Reading a Binding Site: Self-Test on a Minibinder for Protein MMF1

One tryptophan, the only one in the target, stands at the edge of this site, a broad flat aromatic among helices and loops. The target is the mitochondrial protein MMF1 from Lachnellula, and the binder is a small helical protein of 78 residues. Every structure and every outcome below is a model's prediction; nothing here was measured in an experiment.

Target: MFVLSKTGTSIGSQNAFSRAILRTTLSSTRVQQRAFASSRSRMVSGSSPTTPILSKNAMPPVGPYSQAMKTPHAIYCSGQLPADAQGNLVEGSMGEKTAACLKAISAVLTEADSSLDKIVKVQIFLTDMKDFGEMNAEYEKWIKHKPARSCVAVRQLPKGVDLEIECIAIP
Starting design: DKEAEDRRAERAIRNARDLDEAKTLFYQYGPGHSRGIRALKALRRFLYRAVDRARTPEEADELFRALRELNRRIEAAQ

Here is the predicted structure of the unmutated complex.
């Protein structure tokens, strides 16, 4: 009774969200176990196909590319401009733009059944290295596991922005 | 009338002060009334604002998982 009461109390105020999230997690675990066994059999005959990723919570592609391509071994994310969850460009400090890029990457990785903590490589494009310190101060709040990284300044970026971030993550 | 209930739910949720109140109002319009697309979109608006305020990767991850599920529900209700 006491244990059941605590369980009910801890999820009672957000039941539909909590149940949906829990079902997704449980389904993912069961699917992972079955997919693991099934993938072992089929991997003898070849690799799984690549999967384009499209998150409705990041800027839609504005050209002939996908937000990410998921393969069996890695997720290759296109660069993200500083945009909010609806895909509108963010104006503000370099710190706010850095957070916006990383949130957009988080949206895309979530759609790919991954997360920011699974990033293994980051590429940062600035238009001016004077912004490196402010970008880096915000970046380290979001990316704590120290993946491989390059940062360069380029002449121009799409839509005239001053920051773009891309990454590679594992599933 | 399901459309009238959905419009009432939408108006109530739109007037909520925060995400917690919006969730409470969403549940009060019936757990089985999940196909109200206006109410779903009203709740999604609060989730987007929460994403804009997110300060940690864990907050963002949780919110984007919720948004992914909510978008699936909206798609199914169209």
């Amino acid at each position: 009774m006491f244990v059941l009461s605590k369980t009910g109390t801890s999820i009672g105020s957000q039941n539909a969200f909590s149940r949906a999230i829990l079902r997704t997690t449980l389904s993912s675990t069961r699917v992972q176990q079955r997919a693991f066994a099934s993938s072992r059999s089929r991997m003898v005959s070849g690799s799984s196909p690549t999967t384009p990723i499209l998150s409705k919570n990041a800027m839609p592609p504005v050209g002939p590319y996908s937000q990410a391509m998921k393969t069996p071994h890695a997720i290759y994310c296109s660069g993200q401009l500083p945009a909010d969850a609806q895909g509108n460009l963010v104006e503000g400090s370099m710190g706010e733009k850095t957070a916006a890029c990383l949130k957009a990457i988080s949206a895309v990785l979530t759609e790919a059944d991954s997360s920011l903590d699974k990033i293994v490589k980051v590429q940062i494009f600035l238009t001016d290295m004077k912004d490196f310190g402010e970008m880096n101060a915000e970046y380290e709040k979001w990316i704590k596991h120290k993946p491989a990284r390059s940062c360069v300044a380029v002449r121009q970026l799409p839509k005239g922005v001053d920051l773009e971030i891309e990454c590679i993550a594992i599933p | 009338d399901k459309e009238a209930e959905d419009r009432r739910a939408e108006r109530a949720i739109r007037n909520a002060r925060d995400l917690d109140e919006a969730k409470t109002l969403f549940y009060q319009y019936g757990p089985g009334h999940s196909r109200g697309i206006r109410a779903l979109k009203a709740l999604r608006r609060f989730l987007y604002r929460a994403v804009d305020r997110a300060r940690t990767p864990e907050e963002a991850d949780e919110l984007f998982r919720a948004l992914r599920e909510l978008n699936r529900r909206i798609e199914a209700a169209q």

That tryptophan is the target's Trp142. Elsewhere the site offers Lys56 and Asn57 on a loop, acidic Glu111 and Asp113, and a helical stretch with Phe17, Arg19, Leu22 and Leu26. The starting binder meets it mainly through its second, third and fourth helices. Each mutant is compared with the incumbent, the best design so far.

1. After Arg68 to Glu, on the binder's fourth helix, how well does this binder bind?
Result: Probably less well than before, so the starting design remains the incumbent. Arg68 forms salt bridges with the target's Glu111 and Asp113 and hydrogen-bonds to the backbone of Thr110 and Glu111. Glu68 keeps a hydrogen bond to Glu111's backbone, but its own charge now lies near that acid, and the pose shifts. Repulsion between like charges is a likely reason.

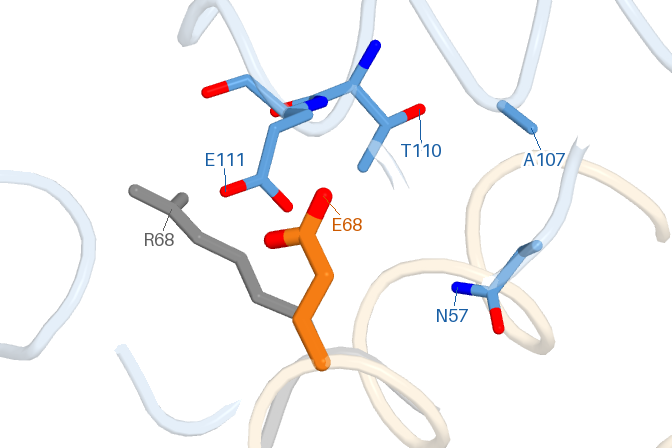
Arg68 to Glu, old side chain gray and new one orange, with target residues Asn57, Ala107, Thr110 and Glu111 in blue; the old binder is laid onto the new pose. Only one of the repeated predictions is pictured each time, with dashes for its possible hydrogen bonds; the description keeps to bonds found in a majority of the models.

2. Would you expect Lys23 to Ile, on the binder's second helix, to destabilise the binder–target complex?
Result: No, the complex is likely stabilised, and this mutant becomes the incumbent. Lys23 lies against the target's Phe17; Ile23 instead nestles among Ser18, Arg19 and Leu22 in a shifted pose. Nearby, binder Phe26 gains contact with Leu22, and Tyr27 with Ile21 and the backbone of Leu22. Plausibly, a greasy, uncharged side chain suits Leu22 better than lysine does.

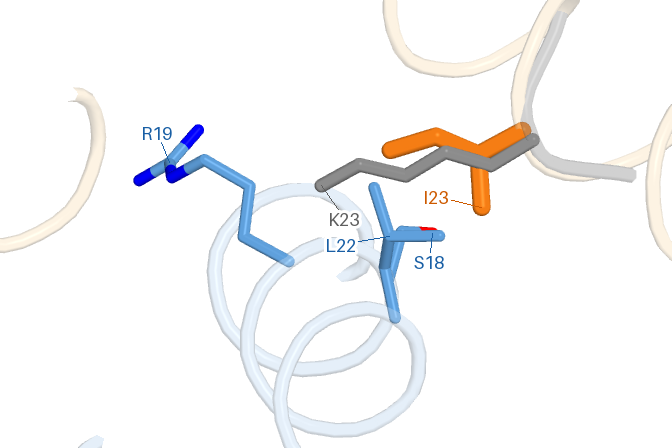
Lys23 to Ile beside target residues Ser18, Arg19 and Leu22, with the old binder laid onto the new pose.

3. Would His33 to Leu, in a loop, together with Glu69 to His and Arg72 to Leu, both on the fourth helix, help or hurt the interaction with the target?
Result: Hurt, by prediction; the incumbent stays. His33 touches the target's Thr29, a contact Leu33 loses. His69 still covers Leu26, as Glu69 does, and adds Ser27. Arg72 has no lasting contact, and Leu72 only brushes Gln32. These small changes do not explain the drop, and the three edits cannot be told apart.

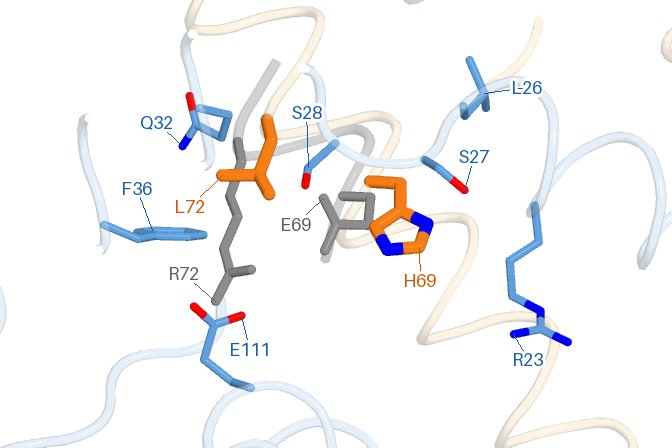
Glu69 to His and Arg72 to Leu, with target residues Arg23, Leu26, Ser27, Ser28, Gln32, Phe36 and Glu111.

4. Would you please tell me where the mutant with Tyr48 to Trp (third helix), Phe64 to Asn and Glu75 to Asp (both fourth helix) stands relative to the incumbent in terms of binding the target?
Result: Ahead of it, by prediction, so all three edits are carried forward. Trp48 keeps the hydrogen bond to the target's Asn57 and covers Gln86 as well as Ala85. Asn64 gives up contact with Asn57 and Lys103 but gains a hydrogen bond to Ser106. Asp75 keeps the salt bridge to Lys56. A wider aromatic at 48 and a polar partner for Ser106 may both contribute, but the gain belongs to the set.

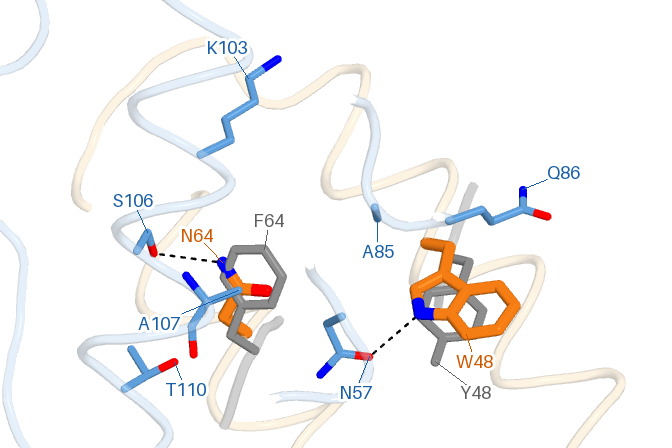
Phe64 to Asn and Tyr48 to Trp, with target residues Asn57, Ala85, Gln86, Lys103, Ser106, Ala107 and Thr110.

5. Is binding to the target preserved, improved, or reduced following Leu47 to Gly (third helix), Pro57 to Ile and Asn71 to Arg (both fourth helix)?
Result: Reduced, and by a large margin, according to the model; the incumbent stays. In the incumbent, Pro57 rests on the target's Leu116 and Trp142, while Asn71 touches Lys56 and hydrogen-bonds to Asn57. The mutant has no reliably predicted placement, so its new contacts cannot be read. Arg71 would bring a positive charge towards Lys56, one possible fault among three edits.

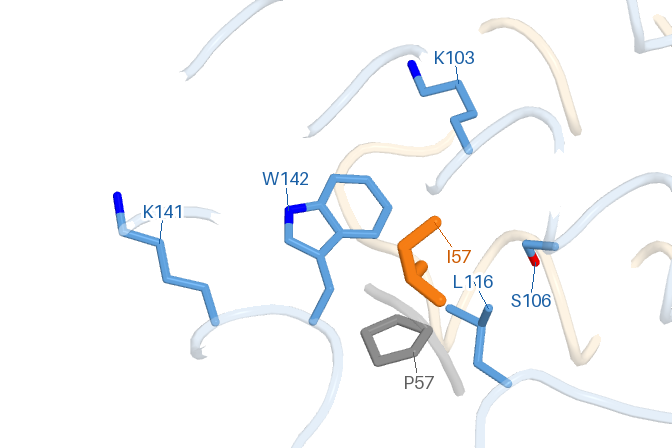
Pro57 to Ile, with target residues Lys103, Ser106, Leu116, Lys141 and Trp142.

6. After Arg68 to Lys, on the fourth helix, how well does this binder bind?
Result: Probably better than before, and Lys68 is carried forward. It keeps the hydrogen bonds to the backbone of the target's Thr110 and Glu111 and the salt bridge to Asp113, though not the one to Glu111. Elsewhere, binder Phe26 regains Leu22 and Glu62 meets Arg19. A positive charge clearly fits these acids, but the contacts at 68 do not show why lysine should outdo arginine.

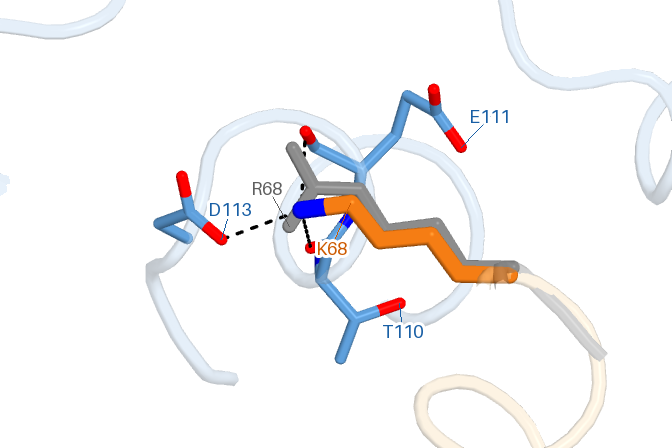
Arg68 to Lys, with target residues Thr110, Glu111 and Asp113.

7. Would you expect Thr56 to Lys (loop), Glu62 to Lys and Arg65 to Trp (both fourth helix) to destabilise the binder–target complex?
Result: Yes, the complex is likely destabilised, and severely; the incumbent stays. Glu62 forms a salt bridge with the target's Arg19, Arg65 lies along Thr110, and Thr56 grazes Trp142. In the mutant's different pose, none of the three new side chains holds a lasting contact. Lysine at 62 would set like charge against Arg19, a plausible contributor, though the edits were not separated.

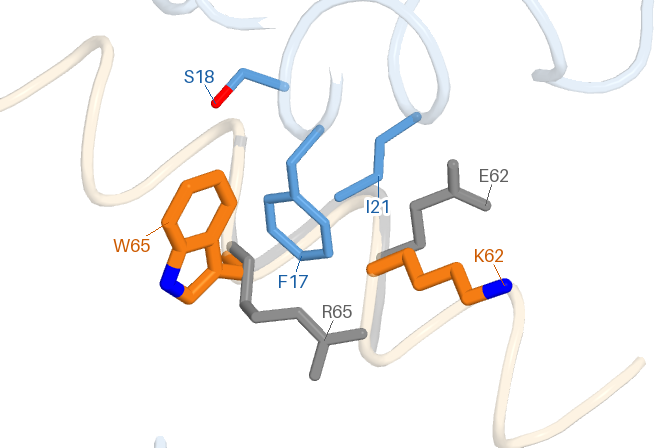
Glu62 to Lys and Arg65 to Trp, with target residues Phe17, Ser18 and Ile21 and the old binder laid onto the new pose.

8. Would Ala66 to Phe, on the fourth helix, help or hurt the interaction with the target?
Result: Neither, really, by prediction; the incumbent stays. Ala66 makes only slight contact with the target's Arg23 and Leu26, whereas Phe66 covers Arg19, Leu22 and Arg23. Meanwhile, binder Phe26 and Leu43 lose Leu22, and Val51 loses Ala85. The bulky ring's gain may simply be offset by those losses.

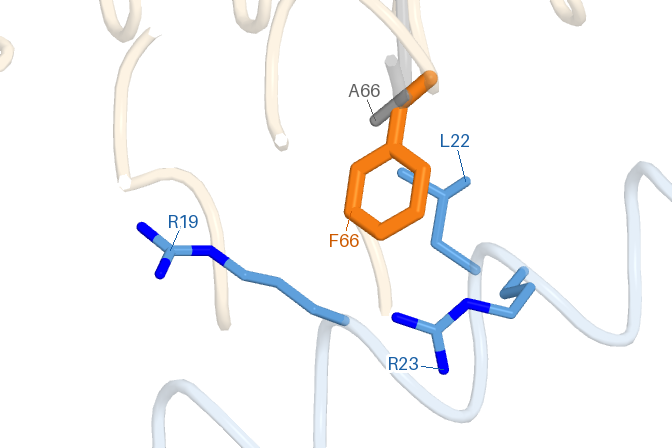
Ala66 to Phe, with target residues Arg19, Leu22 and Arg23.

9. Would you please tell me where the mutant with Asn64 to Asp, Arg73 to Met and Asp75 to Glu, all on the fourth helix, stands relative to the incumbent in terms of binding the target?
Result: Far behind it, by prediction; the incumbent stays. Yet Asp64 still hydrogen-bonds to the target's Ser106, Met73 still lies on Leu26, and Glu75 still pairs with Lys56. Contacts from binder Phe26, Leu43 and Val51 disappear, but the contacts do not account for so large a fall, nor do they single out one edit.

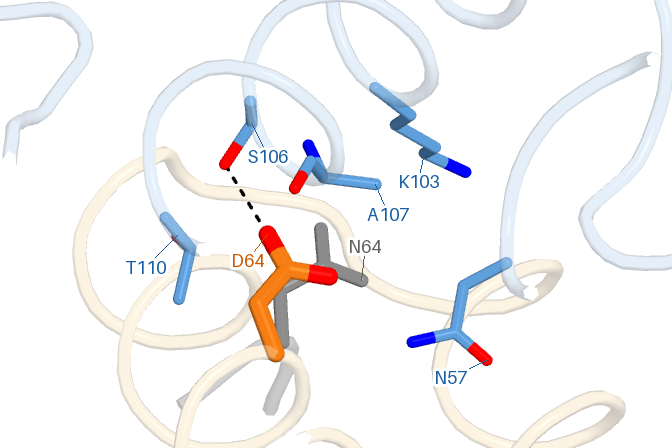
Asn64 to Asp, with target residues Asn57, Lys103, Ser106, Ala107 and Thr110.

10. Is binding to the target preserved, improved, or reduced following His33 to Glu, in a loop?
Result: Preserved, by prediction; the incumbent stays. His33 has no lasting contact here, and Glu33 comes only faintly near the target's Arg30. The charges are opposite, but so slight a contact probably adds little.

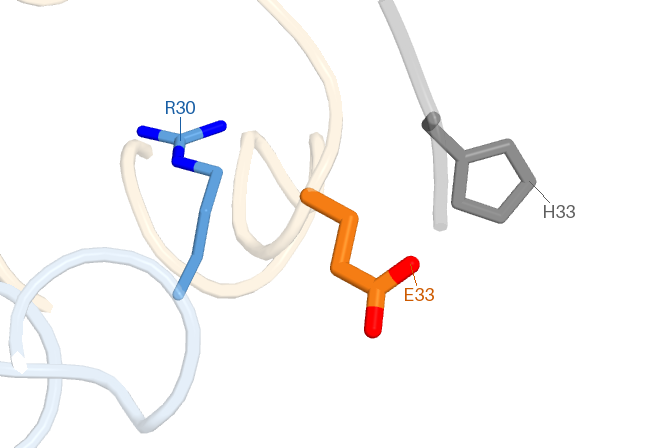
His33 to Glu, with target residue Arg30 and the old binder laid onto the new pose.

11. After Arg55 to Glu, in a loop, how well does this binder bind?
Result: Probably about as well as before; the incumbent stays. Either side chain merely skims the target's Trp142. The pose shifts, and binder Phe26, Leu43 and Glu62 lose contacts with Leu22 or Arg19. Little rests on position 55 itself, which probably explains its tolerance of a reversed charge.

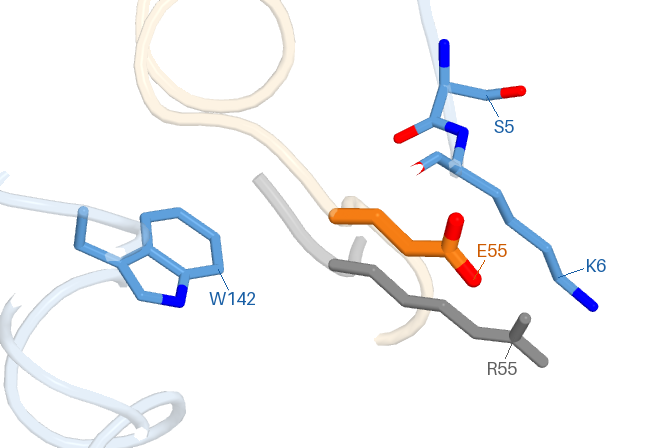
Arg55 to Glu, with target residues Ser5, Lys6 and Trp142.

12. Would you expect Gly32 to Pro, in a loop, to destabilise the binder–target complex?
Result: No, complex stability likely stays the same, and the incumbent stays. Gly32 has no lasting contact, and Pro32 makes only a marginal one with the target's Thr25. With so little at stake in the interface, a neutral result is unsurprising.

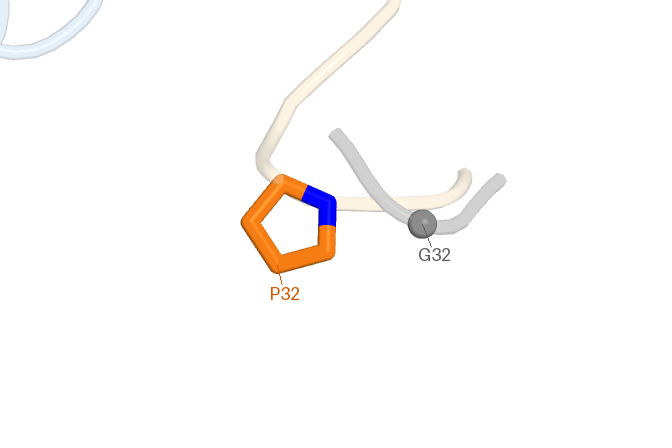
Gly32 to Pro, with the old binder laid onto the new pose and no target residue close enough to be drawn.

13. Would Asn15 to Gly, on the first helix, help or hurt the interaction with the target?
Result: Neither, really, by prediction; the incumbent stays. Position 15 is away from the target before and after. The salt bridge between binder Glu62 and the target's Arg19 is lost, yet the prediction hardly moves.

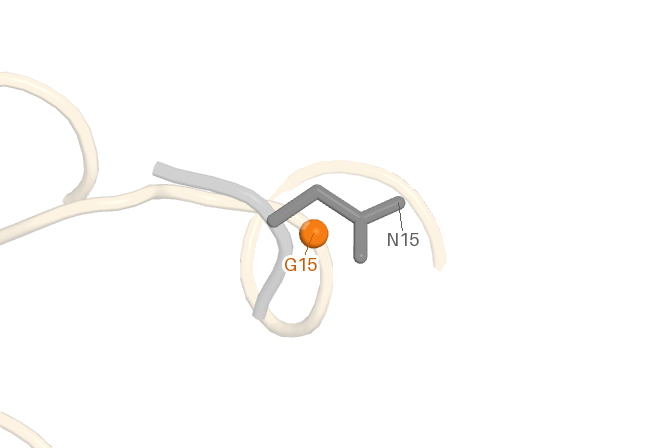
Asn15 to Gly, with no target residue close enough to be drawn.

14. Would you please tell me where the Tyr27 to Glu mutant, changed on the second helix, stands relative to the incumbent in terms of binding the target?
Result: Level with it, by prediction; the incumbent stays. Tyr27 covers the target's Ile21, Leu22 and Thr25 and hydrogen-bonds to the backbone of the first two. Glu27 has just a hydrogen bond to Thr24. The pose shifts, and Ile23 picks up Phe17 and Ile21, which may make up for the lost aromatic surface.

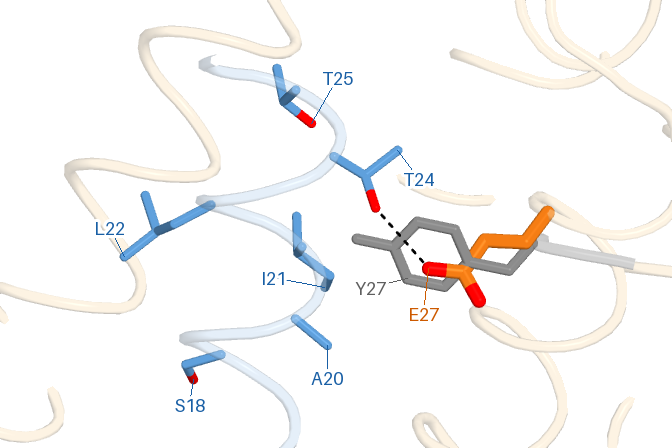
Tyr27 to Glu, with target residues Ser18, Ala20, Ile21, Leu22, Thr24 and Thr25.

15. Is binding to the target preserved, improved, or reduced following Arg73 to Leu, on the fourth helix?
Result: Preserved, by prediction; the incumbent stays. Arg73 lies on the target's Leu26, while Leu73 has only light contact with Leu26 and Thr29. Binder Phe26, Leu43 and Leu70 also lose contacts. The arginine's charge has no acidic partner here, so losing it probably costs little.

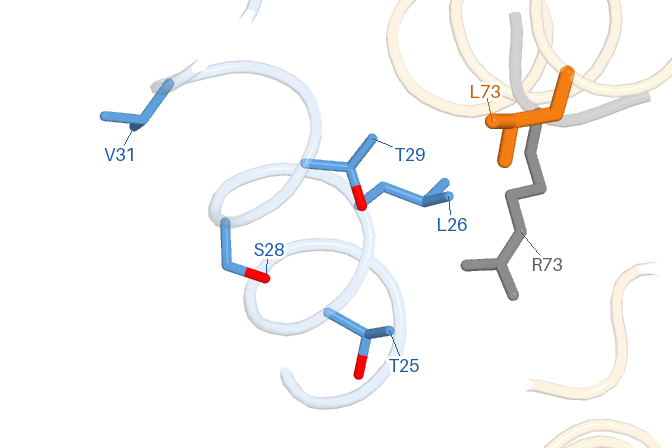
Arg73 to Leu, with target residues Thr25, Leu26, Ser28, Thr29 and Val31.

16. After Phe26 to Leu, on the second helix, how well does this binder bind?
Result: Probably about as well as before; the incumbent stays. Phe26 touches the target's Leu22, and the smaller Leu26 has no lasting contact. Binder Leu43 and Leu63 also lose contacts, while Ile23 gains Ile21. That gain may partly compensate.

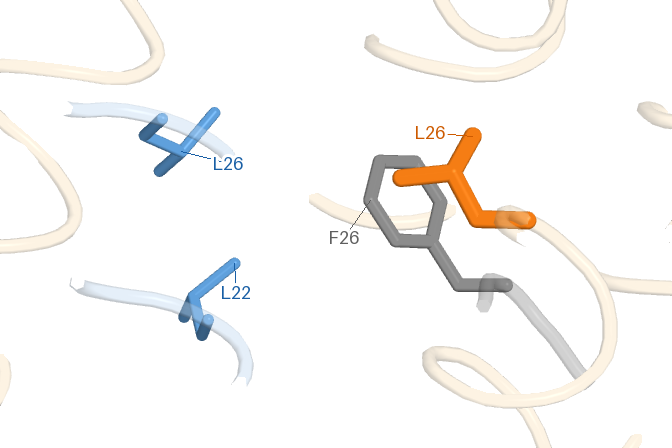
Phe26 to Leu, with target residues Leu22 and Leu26.

17. Would you expect Ala76 to Met, near the end of the fourth helix, to destabilise the binder–target complex?
Result: No, complex stability likely stays the same, and the incumbent stays. Neither side chain has a lasting contact with the target. Some contacts of binder Tyr27 and Glu62 fade, but the added length at 76 seems to reach nothing useful.

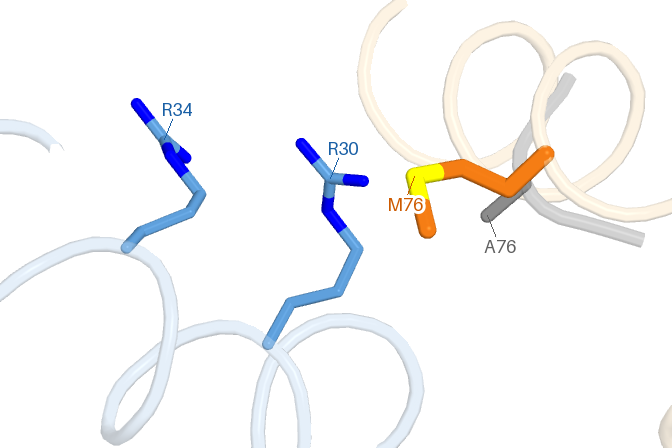
Ala76 to Met, with target residues Arg30 and Arg34.

The best design overall is therefore the mutant from trial 6, carrying Ile23, Trp48, Asn64, Lys68 and Asp75. It is predicted to bind far better than the starting design, through a confidently modelled interface.

Final design: DKEAEDRRAERAIRNARDLDEAITLFYQYGPGHSRGIRALKALRRFLWRAVDRARTPEEADELNRALKELNRRIDAAQ

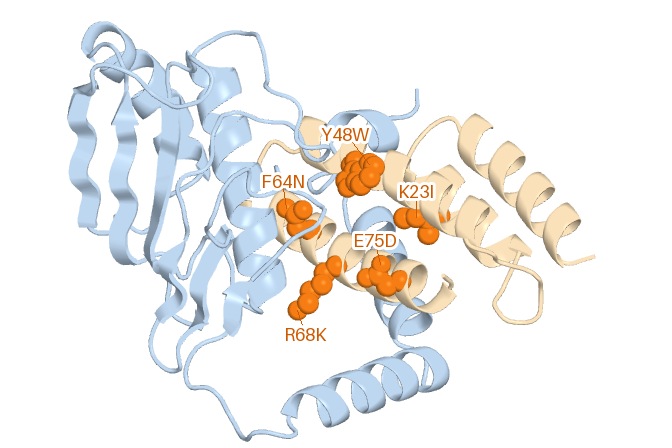
The whole final complex, target pale blue and binder pale orange, with the side chains that differ from the starting design as orange spheres.

What does this target want from a binder? The predictions favor a positive side chain at 68, facing Glu111 and Asp113: lysine ranks above arginine, and glutamate is the one to avoid. They favor greasy isoleucine over lysine at 23, beside Leu22. Trp48, Asn64 and Asp75 arrived together, so their shared gain supports the set: an aromatic over Ala85 and Gln86, a polar group at Ser106, and an acid for Lys56.

Some advice is more tentative. Keeping Pro57 against Trp142, Asn71 by Lys56 and Asn57, and Glu62 opposite Arg19 is prudent, since edits there came in sets that fared far worse, though no single culprit was isolated. Asn64 to Asp deserves the same caution. Positions 15, 32, 33, 55 and 76 have little contact, and the single edits tried there changed little. Even at 26, 27, 66 and 73, which lie nearer the target, single swaps were predicted to be neutral: a contact seen in a model is not always one that binding depends on.